The target is a WxL domain-containing protein from Streptosporangiaceae.

Target sequence: MRRRTNPLATAIVLAAALPAPSASATVAPATYVLARAGELTITAPVAVSLGSGPPGSQRSTQMGTVTVTDRRDPGSGAWTATVSSTNYTRTTAPVVTIGRANMSYWSGPASATQGGGTFIPGQPTAASRVTLAAPRTAFSHTAVAGINNASWNPTLVLSIPFSGVTAGTYTGVVTHSVA

Starting binder sequence: METNEERFRRIAAKLAAELRERMAAEGKKLGPSFIALNLPEDEEGDFRDNLEEMLARRAEEDAEDLRQ

The predicted pose of the binder on its target:
Amino acid sequence: MRRRTNPLATAIVLAAALPAPSASATVAPATYVLARAGELTITAPVAVSLGSGPPGSQRSTQMGTVTVTDRRDPGSGAWTATVSSTNYTRTTAPVVTIGRANMSYWSGPASATQGGGTFIPGQPTAASRVTLAAPRTAFSHTAVAGINNASWNPTLVLSIPFSGVTAGTYTGVVTHSVA
Amino acid sequence: METNEERFRRIAAKLAAELRERMAAEGKKLGPSFIALNLPEDEEGDFRDNLEEMLARRAEEDAEDLRQ
Repeated sequence: MRRRTNPLATAIVLAAALPAPSASATVAPATYVLARAGELTITAPVAVSLGSGPPGSQRSTQMGTVTVTDRRDPGSGAWTATVSSTNYTRTTAPVVTIGRANMSYWSGPASATQGGGTFIPGQPTAASRVTLAAPRTAFSHTAVAGINNASWNPTLVLSIPFSGVTAGTYTGVVTHSVA
Repeated sequence: METNEERFRRIAAKLAAELRERMAAEGKKLGPSFIALNLPEDEEGDFRDNLEEMLARRAEEDAEDLRQ
């Protein structure tokens, strides 16, 4: 049984541990950047409201557009977007927490795509929704070289516990990431 | 003429710079969304109102059955 880690990050940790050799005359940041043209990025709505609801009710909303932009050319073309959540905590005392397992997510189909390859929804329909008790795949693209992008409008579904909660405003963060 | 130690430091410095740049680029790979939910400040009011409505409807249904 074994874990895989990013070997590149591991290697750099080892190199940094060895030397910290700031003694080298380095000033020259030789690396020039294809980063802006070669970037893989994700954007998501800054804020989402689930509105109001009593204990035991269910709140649902679409988040707004999440977009992956892949400008890696001649990059891989393959990417995976992952979604995760914090718990949801009352903003004022007393501290009360709604666990993230009460939040479910489904990506829906792509609302827009550009480029070749196959764009694969994580959860195409409400029936395929998943809890955010753990990170989940939100969307992915199979490797076809070239610039591509995809957008989708995912849905959050929060089940408010019937007990153990009090009136107030609860907040948390849902984070999309791409790699 | 470069010593073995100098070559190692130069290579290590280059790799560290590449990792730092890659990690900075990966910072654009997160899209956090702030999520807000309100349980009504008068939770008793909303819950009570729903419960009272349910009970009232049940009472009206019972009264209608008795009239028939």

All structures and outcomes here are computed predictions, with no experimental confirmation.

## Variant 1: K28S/I35Y/F47I

Binder K28 forms a salt bridge with target E39, binder I35 nestles among target V48, L50, Y88 and V174, and binder F47 has no lasting contact. Does K28S/I35Y/F47I hurt binding?

Result: Yes, predicted binding suffers greatly. No reliable bound arrangement emerges, and no single mutation can take the blame.

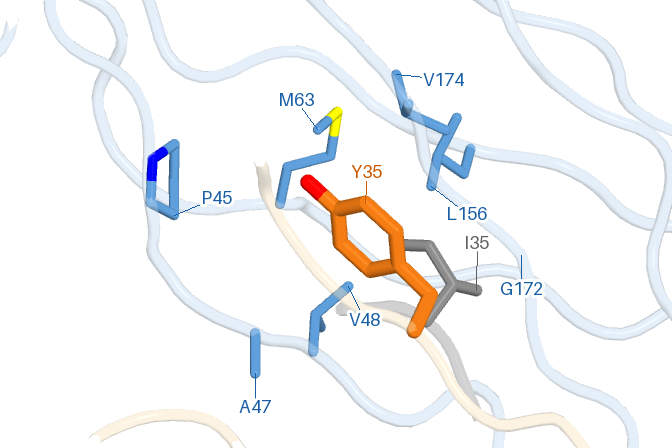
I35Y near target V48, G172 and V174, with the old side chain gray, the new one orange and target residues blue. Here and below, any dashes link polar atoms that lie close in one sampled model; the discussion ignores those that don't recur across predictions.

## Variant 2: E21Q

E21, in the binder's first helix, has no consistent target partner. Would you expect E21Q to help engagement?

Result: No, predicted engagement seems unaffected. The binder shifts, but Q21 also finds no partner, so this charge probably matters little.

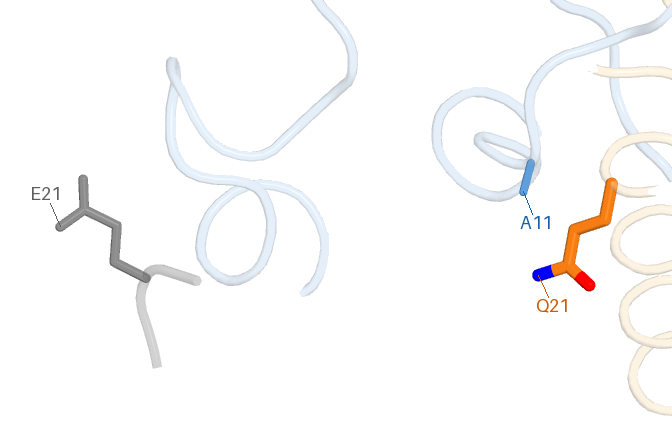
E21Q near target A11, with the old binder overlaid on the new pose.

## Variant 3: I35H

On the binder's strand, I35 meets a largely hydrophobic target patch and pairs its backbone with target G172. Should we expect I35H to improve the binder?

Result: No, expect a steep decline. The binder cannot be placed with confidence, plausibly because a polar ring suits neither the patch's shape nor its chemistry.

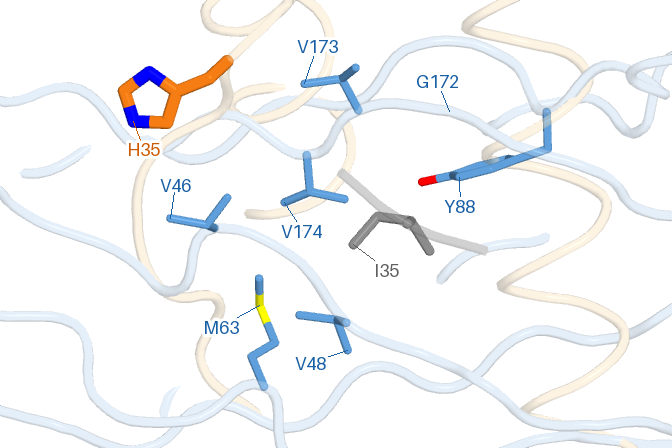
I35H overlaid on the earlier pose, near target V48, Y88 and V174.

## Variant 4: S33G

Binder strand residue S33 hydrogen-bonds to the backbones of target P45 and V174. Is S33G a tighter or looser binder than the reference?

Result: Predicted to be much looser, with no dependable placement. Glycine removes the hydroxyl that reaches target P45 and may make the strand too flexible.

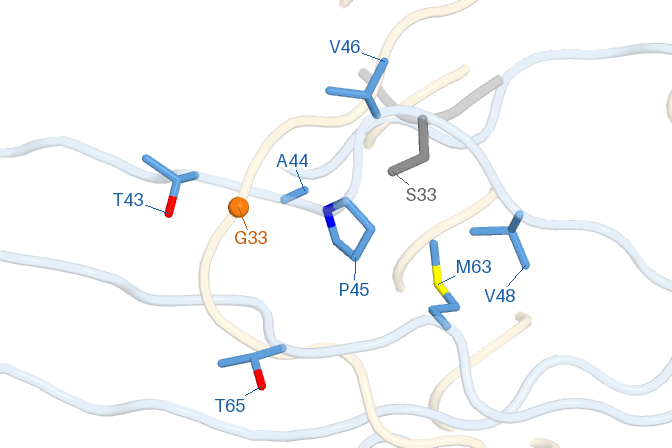
S33G overlaid on the earlier pose, near target A44, P45 and V46.

## Variant 5: A36S/N38H/L39I

Along the binder's strand, A36 pairs with target V48 and L50, N38 bonds to target G51 through G53, and L39 rests against target I160, V165 and Y170. Does A36S/N38H/L39I hurt binding?

Result: No, the prediction is essentially neutral. Despite a shifted pose, backbone pairing persists, I39 keeps leucine's partners, and H38 adds hydrogen bonds to target G168 and T169. The starting design remains the reference.

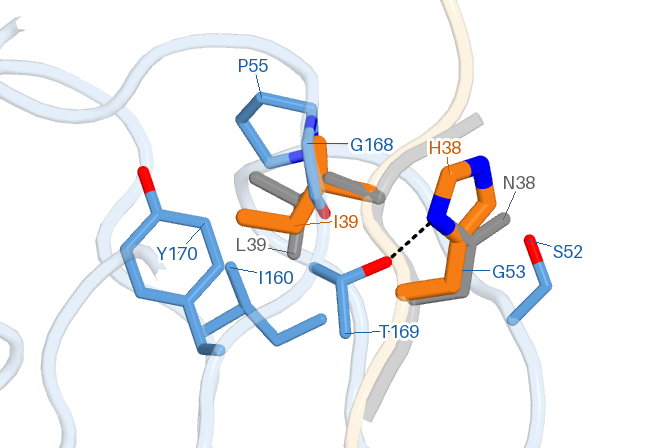
L39I and N38H near target S52, I160, T169 and Y170.

## Variant 6: L37V

Binder strand residue L37 reaches target L50, L158 and I160. Would you expect L37V to help engagement?

Result: No, it is predicted to hinder engagement severely. The bound arrangement becomes uncertain. Valine is still hydrophobic, but is probably too short to fill this space.

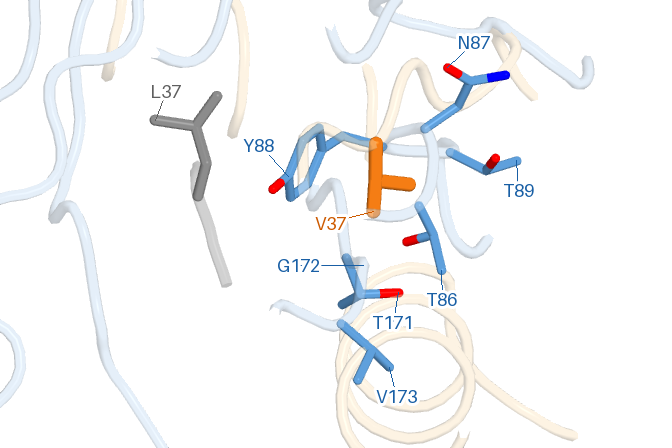
L37V overlaid on the earlier pose, near target Y88, T171 and G172.

## Variant 7: A16W

A16, in the binder's first helix, makes no persistent target contact. Should we expect improvement from A16W?

Result: No, expect a large decline, with no convincing bound pose. The contacts do not explain this, though tryptophan may crowd the helix against its surroundings.

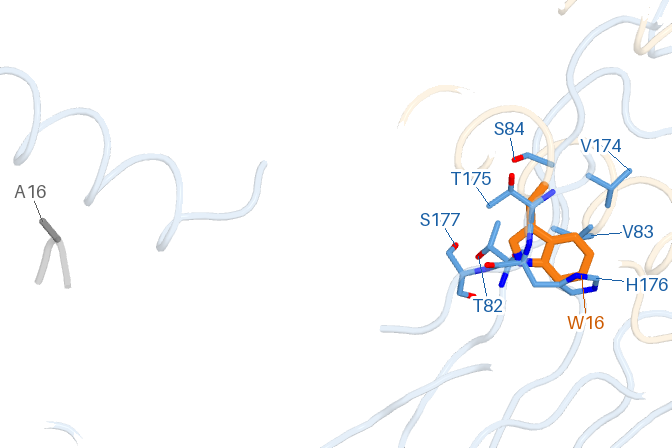
A16W overlaid on the earlier pose, near target S84, T175 and H176.

## Variant 8: I35F

Binder I35 fits against target V48, L50, Y88 and V174. Is I35F, which keeps this position hydrophobic, tighter or looser?

Result: Far looser in the prediction, which yields no trustworthy pose. Since phenylalanine fares badly like histidine and the tyrosine-containing variant, ring bulk is a likelier problem than polarity alone.

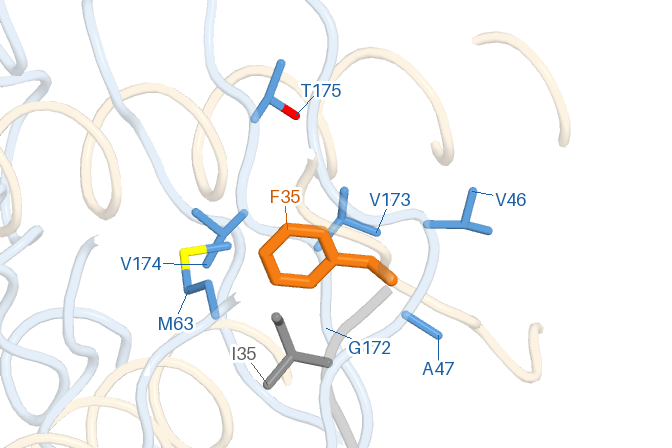
I35F overlaid on the earlier pose, near target V46, G172 and V174.

## Variant 9: R48P

R48 lies in a binder loop without a regular target partner. Does R48P hurt binding?

Result: No, it helps predicted binding greatly, and this variant becomes the reference. Binder P48 and F47 now lean on target T91, and binder K29 gains a salt bridge to target E39, while binder K28 releases target T41 and I42. Proline may stiffen the loop into a shape that suits the target.

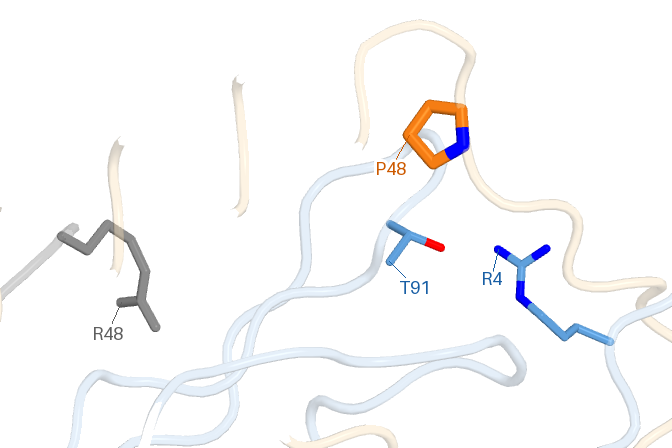
R48P near target R4 and T91, with the old binder overlaid on the new pose.

## Variant 10: E43D

Binder loop residue E43 has no stable target contact. Would you expect E43D to help engagement?

Result: No, modelled engagement is about the same. D43 keeps the charge and stays unengaged, so side-chain length probably matters little here.

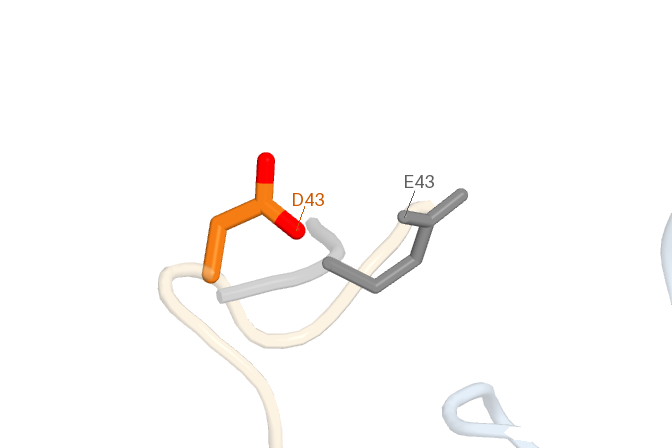
E43D with the old binder overlaid on the new pose and no target residue close enough to draw.

## Variant 11: N4D/A12F/N38H

In the binder's first helix, N4 is unengaged and A12 grazes target V46 and A47. Binder N38 hydrogen-bonds to target S52 and T169. Should we expect improvement from N4D/A12F/N38H?

Result: No, expect a sharp decline. F12 presses against target A47 through S49, the pose moves, and binder F8 and R9 lose target A47. N38H was tolerated in an earlier combination, so displacement of the helix by F12 is plausible, though not isolated.

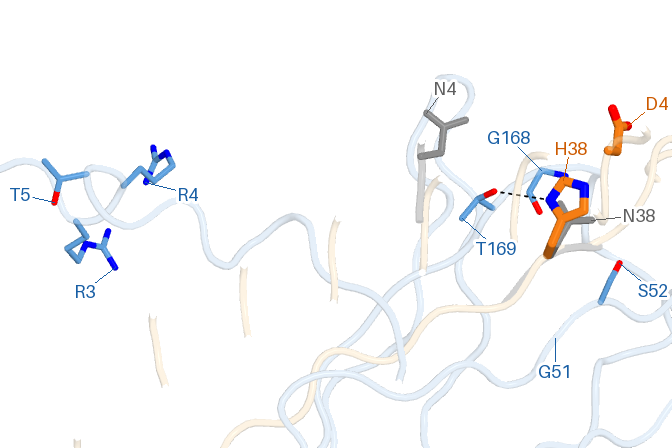
N38H and N4D with target R4, S52, G168 and T169.

## Variant 12: L39Q

L39 ends the binder's strand against target I160, V165, A167 and Y170. Is L39Q tighter or looser than the reference?

Result: Predicted to be much looser. The binder shifts, and Q39 leaves that patch, only skimming target T10, V173 and T175. A polar amide likely suits this greasy site poorly, whereas isoleucine preserved its contacts.

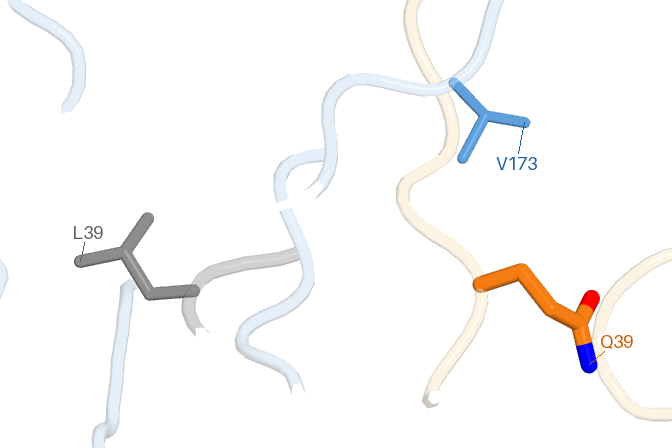
L39Q near target V173, with the old binder overlaid on the new pose.

## Variant 13: E41Q

Binder loop residue E41 just brushes target A167. Does E41Q hurt binding?

Result: Yes, predicted binding suffers. Q41 sits more closely against target A167, while binder L37 and D62 lose contact with target R59 and S84, respectively. The negative charge may matter, but local contacts do not show why.

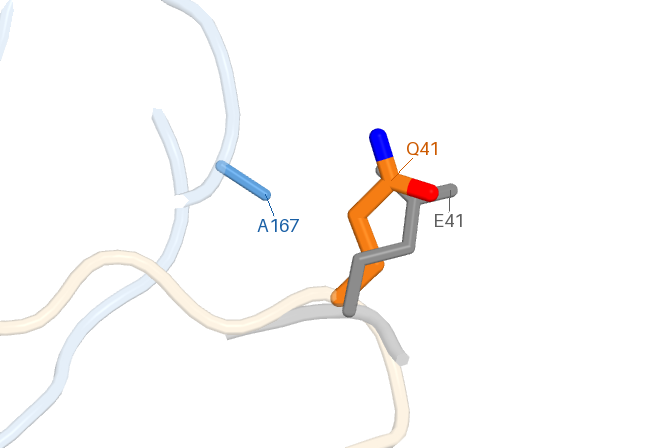
E41Q beside target A167.

## Variant 14: E5L/P40G/D65I

In the binder, first-helix E5 is unengaged, loop P40 rests on target G53, and second-helix D65 forms a salt bridge with target R100. Would you expect E5L/P40G/D65I to help engagement?

Result: Yes, it is predicted to help, and all three mutations join the reference. G40 makes a backbone hydrogen bond with target G53, and binder L39 gains target P54 and P55. L5 and I65 touch the target only lightly, and the salt bridge disappears. Glycine may extend strand pairing by supplying the backbone NH that proline lacks, but its contribution is not isolated.

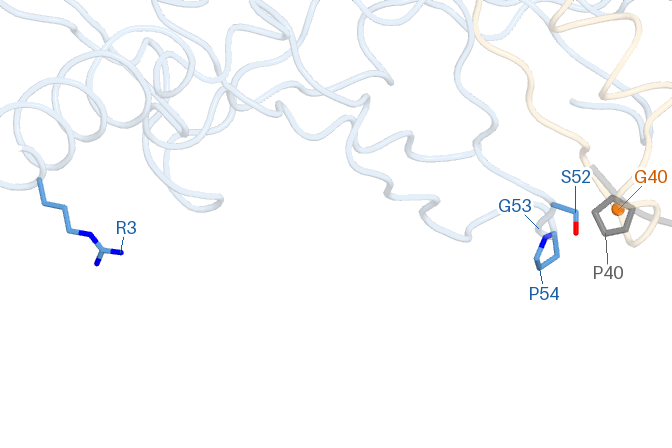
P40G near target S52, G53 and P54.

## Variant 15: K29Y

K29 begins the binder's strand, lying against target L40 and V178. Should we expect improvement from K29Y?

Result: No, expect no meaningful change. Y29 lies against target L40 and T41 and retains backbone pairing with target V178, which may matter more than the side chain.

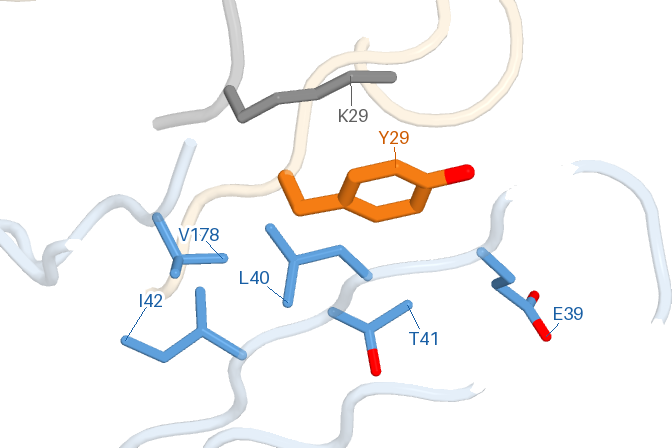
K29Y near target L40, T41 and V178.

## Variant 16: I35V

Binder I35 still contacts target V48, L50, Y88 and G172 through V174. Is I35V tighter or looser?

Result: Neither; predicted affinity roughly matches the reference, which keeps I35. V35 retains target L50, Y88 and V174 and the backbone bond to target G172. The site seems to accept a smaller branched side chain more readily than a ring.

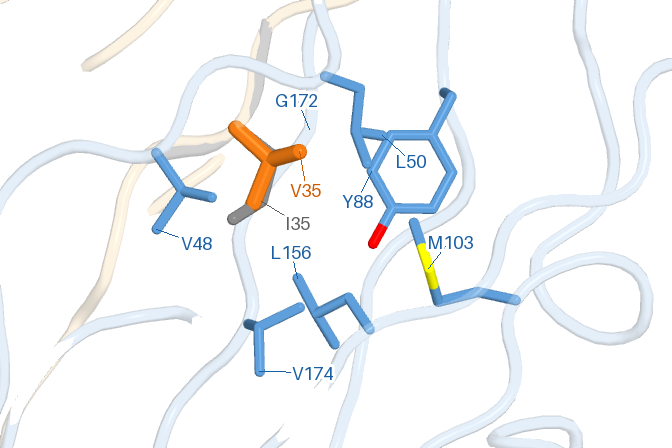
I35V near target L50, Y88 and V174.

## Variant 17: L30V

Binder strand residue L30 lies across target T175 and S177. Does L30V hurt binding?

Result: No, it actually helps predicted binding and is carried forward. V30 keeps only target T175, while binder I65 gains target T86. Valine's preference for β-strands may explain a benefit that its own contacts do not.

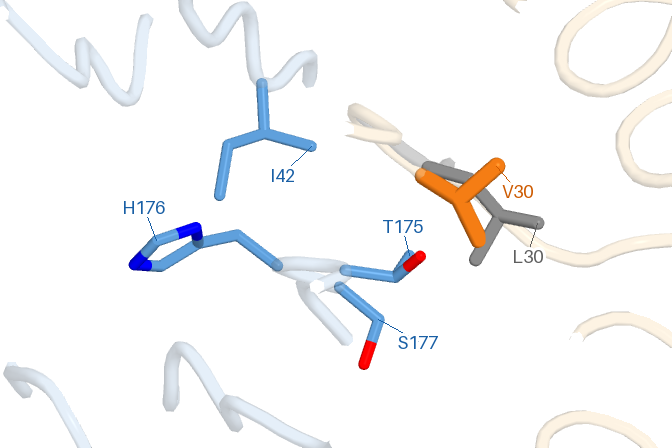
L30V near target T175, H176 and S177.

## Variant 18: A59S

A59, in the binder's second helix, makes glancing contact with target V173. Would you expect A59S to help engagement?

Result: No, predicted engagement seems unaffected, and the reference keeps alanine. Serine makes the same faint contact, suggesting either small residue fits.

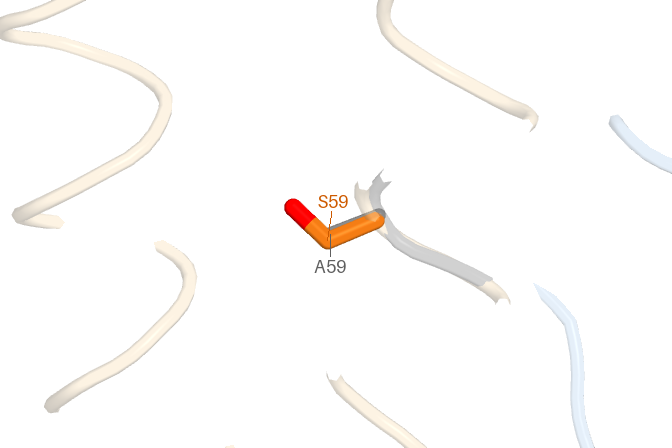
A59S, with no target residue close enough to draw.

## What the predictions favor

The best design carries E5L/L30V/P40G/R48P/D65I. It ranks far above the start, and its interface is confidently predicted.

Final sequence: METNLERFRRIAAKLAAELRERMAAEGKKVGPSFIALNLGEDEEGDFPDNLEEMLARRAEEDAEILRQ

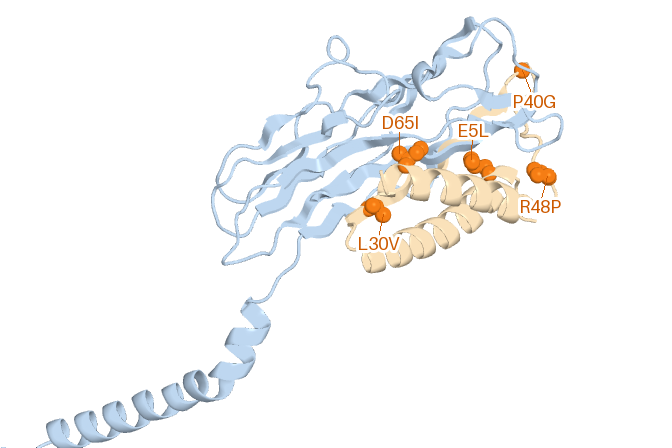
The final complex, with the target pale blue, the binder pale orange and side chains that differ from the start as orange spheres.

The predictions favor a binder strand, residues 29 to 39, whose backbone pairs with target V46 to G53 on one side and target G168 to V178 on the other. Along it, they favor valine at 30, serine at 33, isoleucine or valine at 35, leucine's reach at 37, and leucine or probably isoleucine at 39. Position 29 accepts lysine or tyrosine.

Beyond the strand, they favor proline at binder position 48 against target T91, glutamate at 41 and, less certainly, glycine at 40. The binder's helices add support, the first near target V46 and A47, the second near target T86 and T171 to T175.

The binder changes they disfavor are rings at 35, glycine at 33, shortening at 37, glutamine at 39 or 41, and bulky aromatics at 16 and possibly 12.